# Shaping a minibinder against the UPF0125 protein FPL11_09095

The target is FPL11_09095, a UPF0125 protein from Gammaproteobacteria. The site spans several strands, their neighbouring loops and part of a helix.

Target sequence: MAADHRHGPDDWIDVEVAYARPDRQWLIALRVQAGTTARAAVEQSGLLDDIPELDIDAAGVGIFAEPVSAETPLAPGDRVEVYRPLQIDPKAQRRHRARAQRQAQKR

Starting binder, 92 residues: SLLEDFEIETDEDLEEAFQIFPREATTAAIYATEYKQLVEAGDEEGAEALVRRILREYAGNPALFRFYLKIWREMGVGDEEALEELLEFENQ

Folding the sequences together gives this model.
């Protein structure tokens, strides 16, 4: 009676996969088997069919703004967020700070 | 903070937000989409509950919440004044 009915892929969980551009957002609800990774959920969602150039490894993924490994198993109710795949550039952070300082000085 | 000082006034600013703060901008845009869907479904209680959940999850980080409001405004989502009043209320 005990553990035999709690194991295996019989359990399905509800998760979401999301991606955002400034002009369009995807929020895709799907059911996946327990143990499904963030990567597998993104692949099963059909997001990559809509955006074939999207590279999960380059983009990175997170759950509620917390970066996670694409191999992270999902829990019920998780929302996998795929980030923008463009190159993360530490110099962009410094340029934004410099721009904000110049704008503040001109006031 | 960089988040607090980052202004979003144009579509170019919004695109730059996704480059500099990809995690924060992505999450903000996704919450905006969820909020909009709840409002369009007529679920005003669900929409308000979503905002309150965001405030609880990011309590103590009003700079992040205000960044979300800037994203939401540029996306045409939500009443910024009402959402800011909610932030002030929750922080009392």
């Amino acid at each position: 009676m005990a553990a035999d009915h709690r194991h295996g892929p019989d359990d399905w969980i509800d998760v979401e996969v999301a991606y955002a551009r400034p002009d369009r957002q995807w929020l895709i609800a799907l059911r996946v088997q327990a143990g499904t990774t963030a990567r597998a959920a993104v692949e099963q969602s059909g997001l990559l069919d809509d955006i074939p150039e999207l590279d999960i490894d380059a983009a990175g993924v997170g759950i509620f703004a917390e970066p996670v490994s694409a191999e992270t198993p999902l829990a019920p109710g998780d929302r996998v967020e795929v980030y923008r795949p463009l190159q993360i550039d530490p110099k962009a952070q410094r340029r934004h700070r410099a721009r904000a300082q110049r704008q503040a000085q001109k006031r | 903070s960089l988040l607090e000082d980052f202004e979003i006034e144009t579509d170019e600013d919004l695109e730059e937000a996704f480059q500099i703060f990809p995690r924060e901008a992505t999450t903000a845009a996704i919450y905006a989409t969820e909020y909009k869907q709840l409002v369009e479904a007529g679920d005003e209680e669900g929409a308000e509950a979503l905002v309150r959940r965001i405030l609880r999850e990011y309590a103590g980080n009003p700079a992040l919440f205000r960044f979300y409001l800037k994203i939401w405004r540029e996306m045409g989502v939500g009443d910024e004044e009402a959402l800011e009043e909610l932030l002030e209320f929750e922080n009392q």

The binder's first helix lies against target Pro22, Arg84, His96 and Arg99, and its second crosses the strands near target Ala18, Arg79 and Glu81. All structures and outcomes here are computed, with each mutation judged from a predicted interface and none measured.

## The first two helices

Problem: Step 1 tries F6A/E15L. Binder Phe6 has no stable target contact, while Glu15 rests on target Pro22 and forms a salt bridge with Arg84. How does the pair compare with the start?

Solution: It ranks worse and is dropped. Leu15 still meets target Pro22 but cannot pair with Arg84. The lost charge is a likely cause, though F6A may contribute.

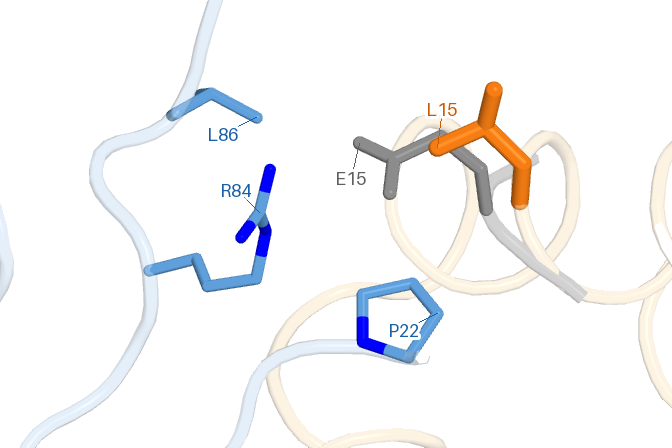
E15L beside target Pro22, Arg84 and Leu86, with the old side chain gray, the new one orange and target residues blue. Throughout, dashed lines are the polar contacts of just the one model drawn; the description keeps to bonds found in a majority of the models.

Problem: Binder Gln19 grazes target Arg84, Leu86 and Gln87, and binder Tyr31 grazes target Phe64 and Arg79. What does Q19E/Y31D do?

Solution: The design ranks better and becomes the current lead. Asp31 forms a salt bridge with target Arg79, while Glu19 only brushes target Gln87 and His96. Binder Glu34 now meets target Leu27, though it also nears the like charge of target Glu16. Acids plausibly suit this arginine-rich site, but neither mutation is tested alone.

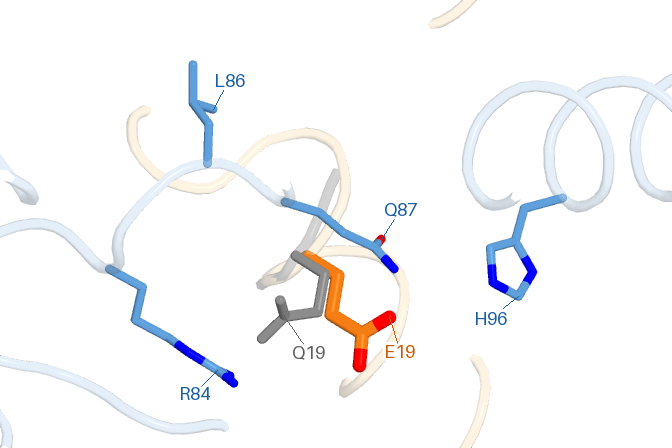
Q19E with target Arg84, Leu86, Gln87 and His96.

Problem: Step 3 is R23P/T27F. Binder Arg23 lies against target Pro67 and Tyr83, and binder Thr27 touches target Ala65 and hydrogen-bonds to Glu81. What follows?

Solution: The variant ranks far worse. Pro23 keeps only target Tyr83, while Phe27 reaches target Phe64, Ala65 and Arg79 without the hydrogen bond. Binder Ile30 trades target Glu81 for Ala20 and Gln25. The missing bond, the bulky ring or proline's constraint on the backbone could each be responsible.

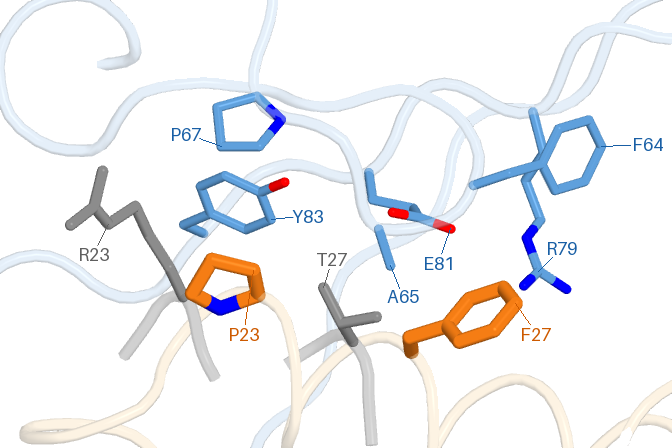
R23P/T27F among target Phe64, Ala65, Pro67, Arg79, Glu81 and Tyr83.

Problem: Binder Phe18, in the first helix, nestles against target Ala20, Arg21, Pro22 and Arg84. How does F18P fare?

Solution: It ranks far worse, and the binder can no longer be placed reliably. Proline removes the ring's broad packing surface and may also distort the helix.

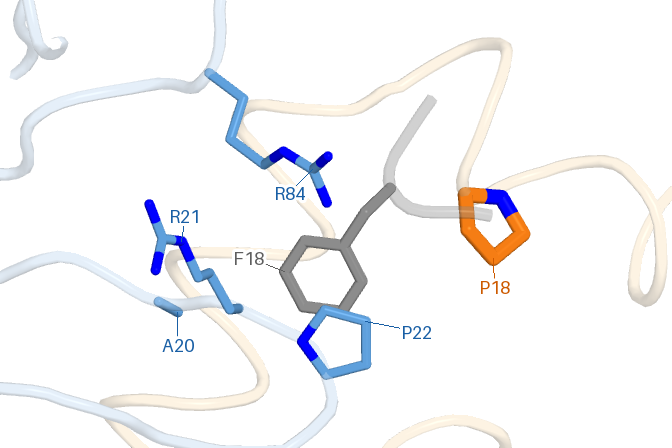
F18P laid onto the earlier design's pose, with target Ala20, Arg21, Pro22 and Arg84.

## The target's strands and neighbouring loops

Problem: Step 5 combines A29V/E57R/E74F, in the binder's second, third and fourth helices. Ala29 scarcely reaches target Ala20 and Gln25, Glu57 skims target Phe64 and Ala65, and Glu74 has no lasting contact. Where does this rank?

Solution: It ranks better, and all three are carried forward. Val29 sits against target Ala20 and Gln25, Arg57 meets target Ala65 despite the nearby positive Arg79, and Phe74 stays unengaged. Elsewhere, binder Asp13 pairs with target Arg99, binder Ile30 gains target Ala20, and binder Arg53 leaves target Arg79 for Phe64. Fuller packing may explain the gain, but the credit cannot be divided.

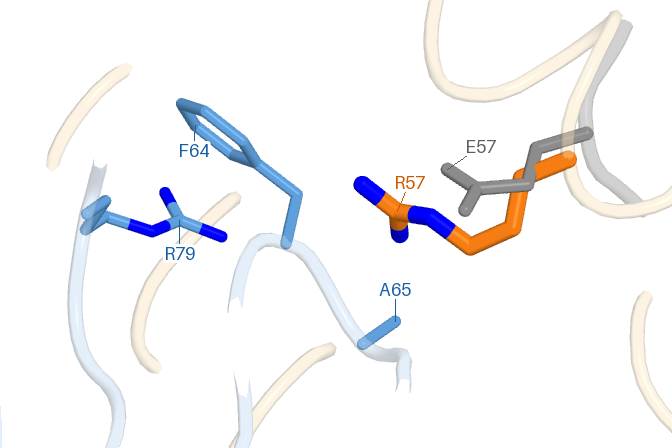
E57R near target Phe64, Ala65 and Arg79.

Problem: Binder Phe18 covers the patch around target Pro22, binder Ile20 touches target His96, and binder Arg23 meets target Pro67 and Tyr83. What comes of F18P/I20V/R23Y?

Solution: This ranks far worse than the current lead and yields no dependable placement. F18P did as much alone, so little can be learned about its companions.

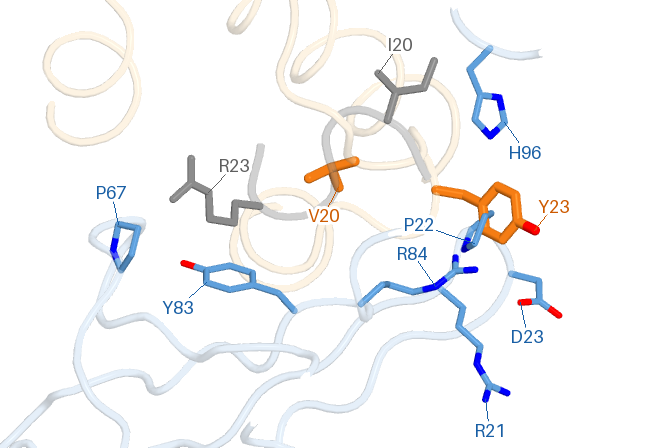
I20V and R23Y laid onto the earlier design's pose, near target Pro22, Pro67, Tyr83, Arg84 and His96.

Problem: Binder Ile30 spans target Ala18, Tyr19, Ala20, Arg79 and Glu81 on the strands. Does I30V, which removes one carbon, matter?

Solution: The ranking is essentially unchanged, and Ile30 stays. Val30 retains only target Ala18 and Arg79, suggesting that a smaller branched hydrophobic side chain covers what is needed.

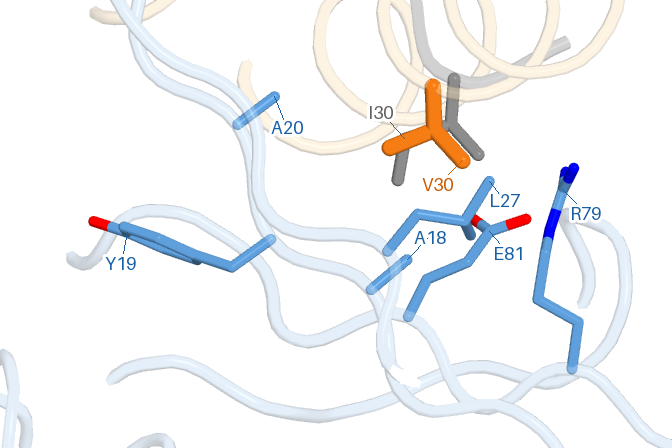
I30V over target Ala18, Tyr19, Ala20, Leu27, Arg79 and Glu81.

Problem: Step 8 makes T27S/I30Y/R53K. On the binder, Thr27 contacts target Ala65 and Glu81, Ile30 lies across the strands, and Arg53 leans on target Phe64. What is the effect?

Solution: The result ranks far worse, with the binder's position uncertain. Serine and lysine are conservative replacements, so the main suspect is tyrosine, which may be too large for a spot that accepts isoleucine or valine. It is not tested separately, however.

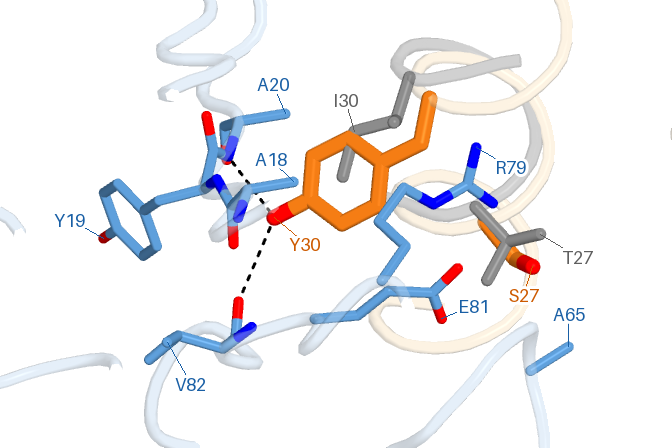
I30Y and T27S with target Ala18, Tyr19, Ala20, Ala65, Arg79, Glu81 and Val82.

Problem: Binder Asp5 brushes target Gln103, and binder Val29 rests on target Ala20 and Gln25. Binder Glu34 forms a salt bridge with target Arg79 while lying near target Glu16. How does D5G/V29I/E34T compare?

Solution: It ranks worse. Gly5 grazes target Ala100, Ile29 keeps valine's partners, and Thr34 only skims target Leu27 and Arg79. Binder Glu16 also loses contact with target His96. Giving up the salt bridge may outweigh the relief from a like charge, though the other mutations could share the blame.

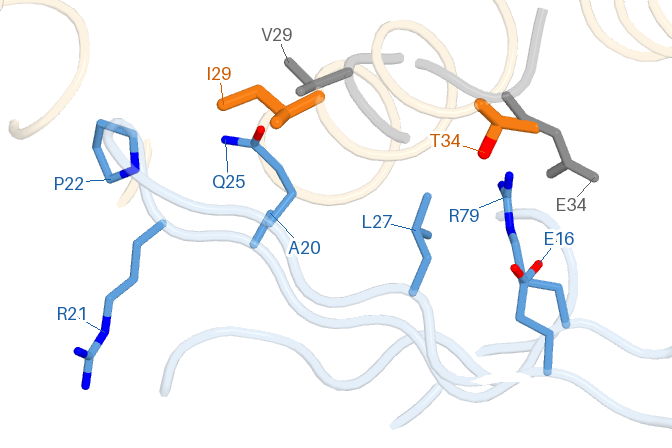
V29I and E34T with target Glu16, Ala20, Gln25, Leu27 and Arg79.

## An outer binder loop and the target's Pro22 patch

Problem: Binder Val77 sits in a loop after the fourth helix, without persistent target contact. What happens with V77P?

Solution: The design ranks better, so Pro77 joins the current lead. It makes no stable contact either, and binder Glu16 slips off target His96. The contacts do not explain the gain, though proline might stiffen the loop.

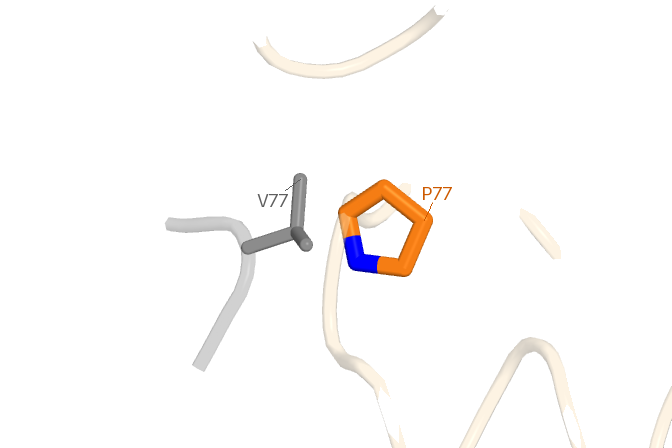
V77P, with no target residue close enough to draw.

Problem: Step 11, F18A, puts a small, helix-friendly residue in place of the binder ring that meets target Ala20, Arg21, Pro22 and Arg84. How does it rank?

Solution: Far worse. Ala18 manages only a glancing contact with target Arg84. Because alanine suits helices, this points to lost side-chain packing, which would also account for the proline result.

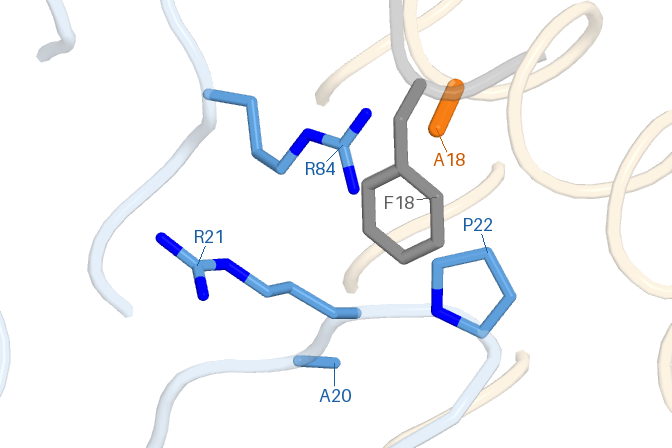
F18A facing target Ala20, Arg21, Pro22 and Arg84.

Problem: F18V offers those same four target residues a branched hydrophobic side chain in place of the ring. What is the outcome?

Solution: Valine ranks worse, though the drop is smaller than with alanine. It holds target Arg84 and loses the other three, so its intermediate bulk seems to replace only part of the ring.

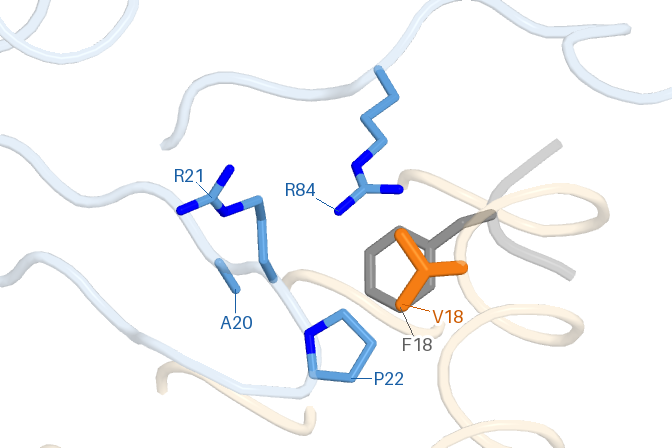
F18V facing target Ala20, Arg21, Pro22 and Arg84.

## The binder's body and the interface rim

Problem: Binder Glu24 and Val51, in the second and third helices, have no regular partner on the target. What does E24A/V51L bring?

Solution: The pair ranks worse. Neither new residue engages the target, and binder Glu16 regains target His96. The contacts offer no clear cause, which may lie within the binder's own fold.

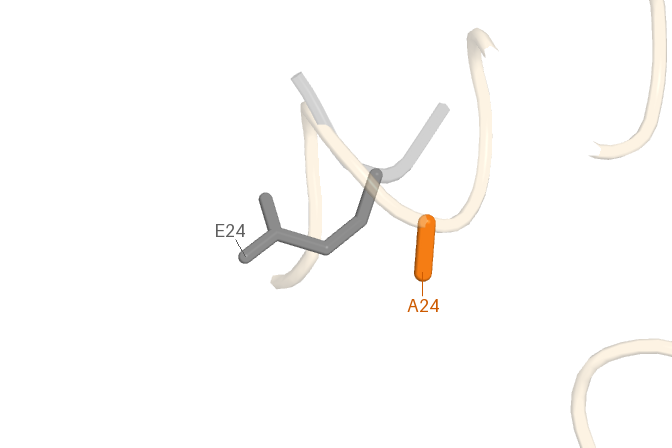
E24A, with no target residue near enough to show.

Problem: Step 14 is A59G/P62R/E90L, in a binder loop and the fourth and fifth helices. None of the old residues consistently touches the target. Does the ranking move?

Solution: Yes, the variant ranks worse, although the new residues also stay off the target. Binder Glu7 gains a backbone hydrogen bond to target Gln103, and binder Glu16 meets target His96. Meanwhile, binder Arg53 nears the like charge of target Arg79, and binder Arg57 loses target Ala65. Adding glycine and removing proline may loosen the turn after the third helix.

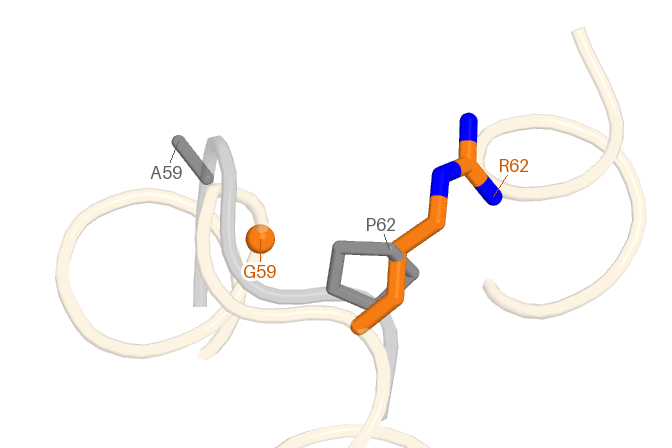
A59G and P62R, with the old binder laid onto the new pose and no target residue close enough to draw.

Problem: Binder Glu16, in the first helix, forms a salt bridge with target Arg99. What does E16H change?

Solution: It ranks about the same and is not kept. His16 gives up the salt bridge but lies against target His96 and hydrogen-bonds to it. One interaction apparently compensates for the other.

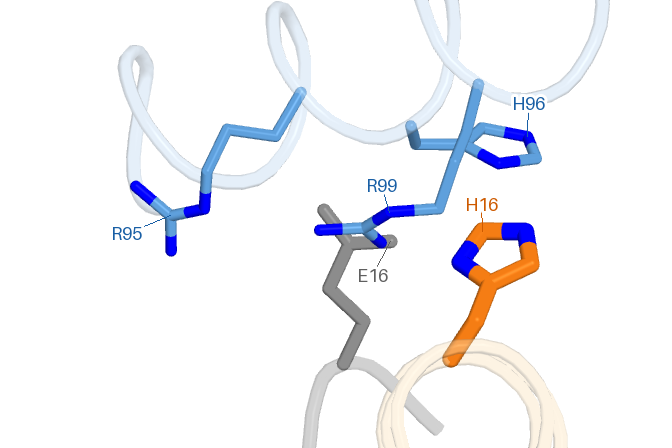
E16H beside target Arg95, His96 and Arg99.

Problem: Binder Leu50, in the third helix, just brushes target Arg79. How does the larger side chain of L50F fare?

Solution: This mutation ranks worse, and Phe50 finds no stable target contact. Binder Glu34 and Arg57 gain target Leu27 and Phe64 respectively, but binder Glu15 and Phe18 both lose target Arg84, and binder Ile30 loses target Glu81. The added bulk may shift how the helices sit on the target.

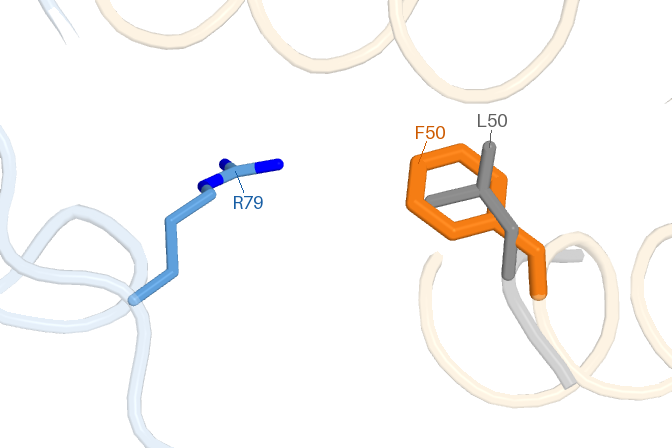
L50F near target Arg79, with the old binder laid onto the new pose.

## The whole interface

The best design is the lead from step 10. It carries Q19E/A29V/Y31D/E57R/E74F/V77P, ranks far better than the start and has a confidently predicted interface.

Final sequence: SLLEDFEIETDEDLEEAFEIFPREATTAVIDATEYKQLVEAGDEEGAEALVRRILRRYAGNPALFRFYLKIWRFMGPGDEEALEELLEFENQ

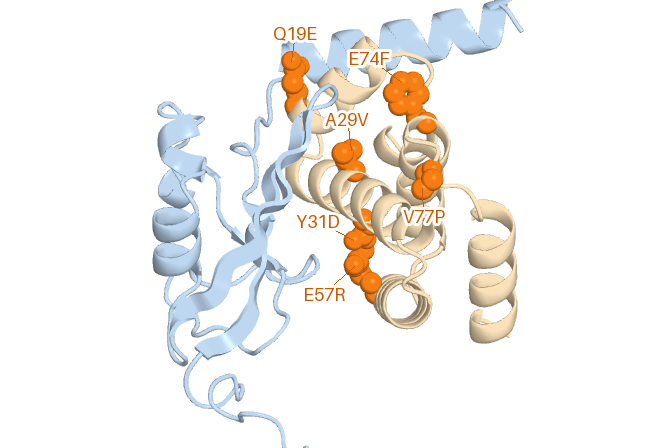
The final complex, with the target pale blue, the binder pale orange and side chains that differ from the start as orange spheres.

The predictions favor two hydrophobic anchors. One is phenylalanine at binder position 18, covering target Ala20, Arg21, Pro22 and Arg84, where valine, alanine and proline all fall short. The other is isoleucine or valine at binder position 30, over the strands, with Val29 beside it. The best design also keeps binder Arg23 against target Pro67 and Tyr83, and the small, polar Thr27 hydrogen-bonded to target Glu81.

Around these anchors, the predictions favor acids facing the target's arginines, although the evidence comes mostly from combined mutations. Binder Glu15 pairs with target Arg84, binder Asp31 and Glu34 with target Arg79, binder Glu19 with target Arg95, and binder Asp13 and Glu16 with target Arg99. Binder position 16 also accepts histidine.

The predictions disfavor shrinking binder Phe18, along with combinations that remove the acid at 15 or 34, put proline at 23, or place an aromatic ring at 27 or 30. Positions with little or no target contact deserve care as well: the predictions favor proline at binder position 77, and leucine over phenylalanine at 50.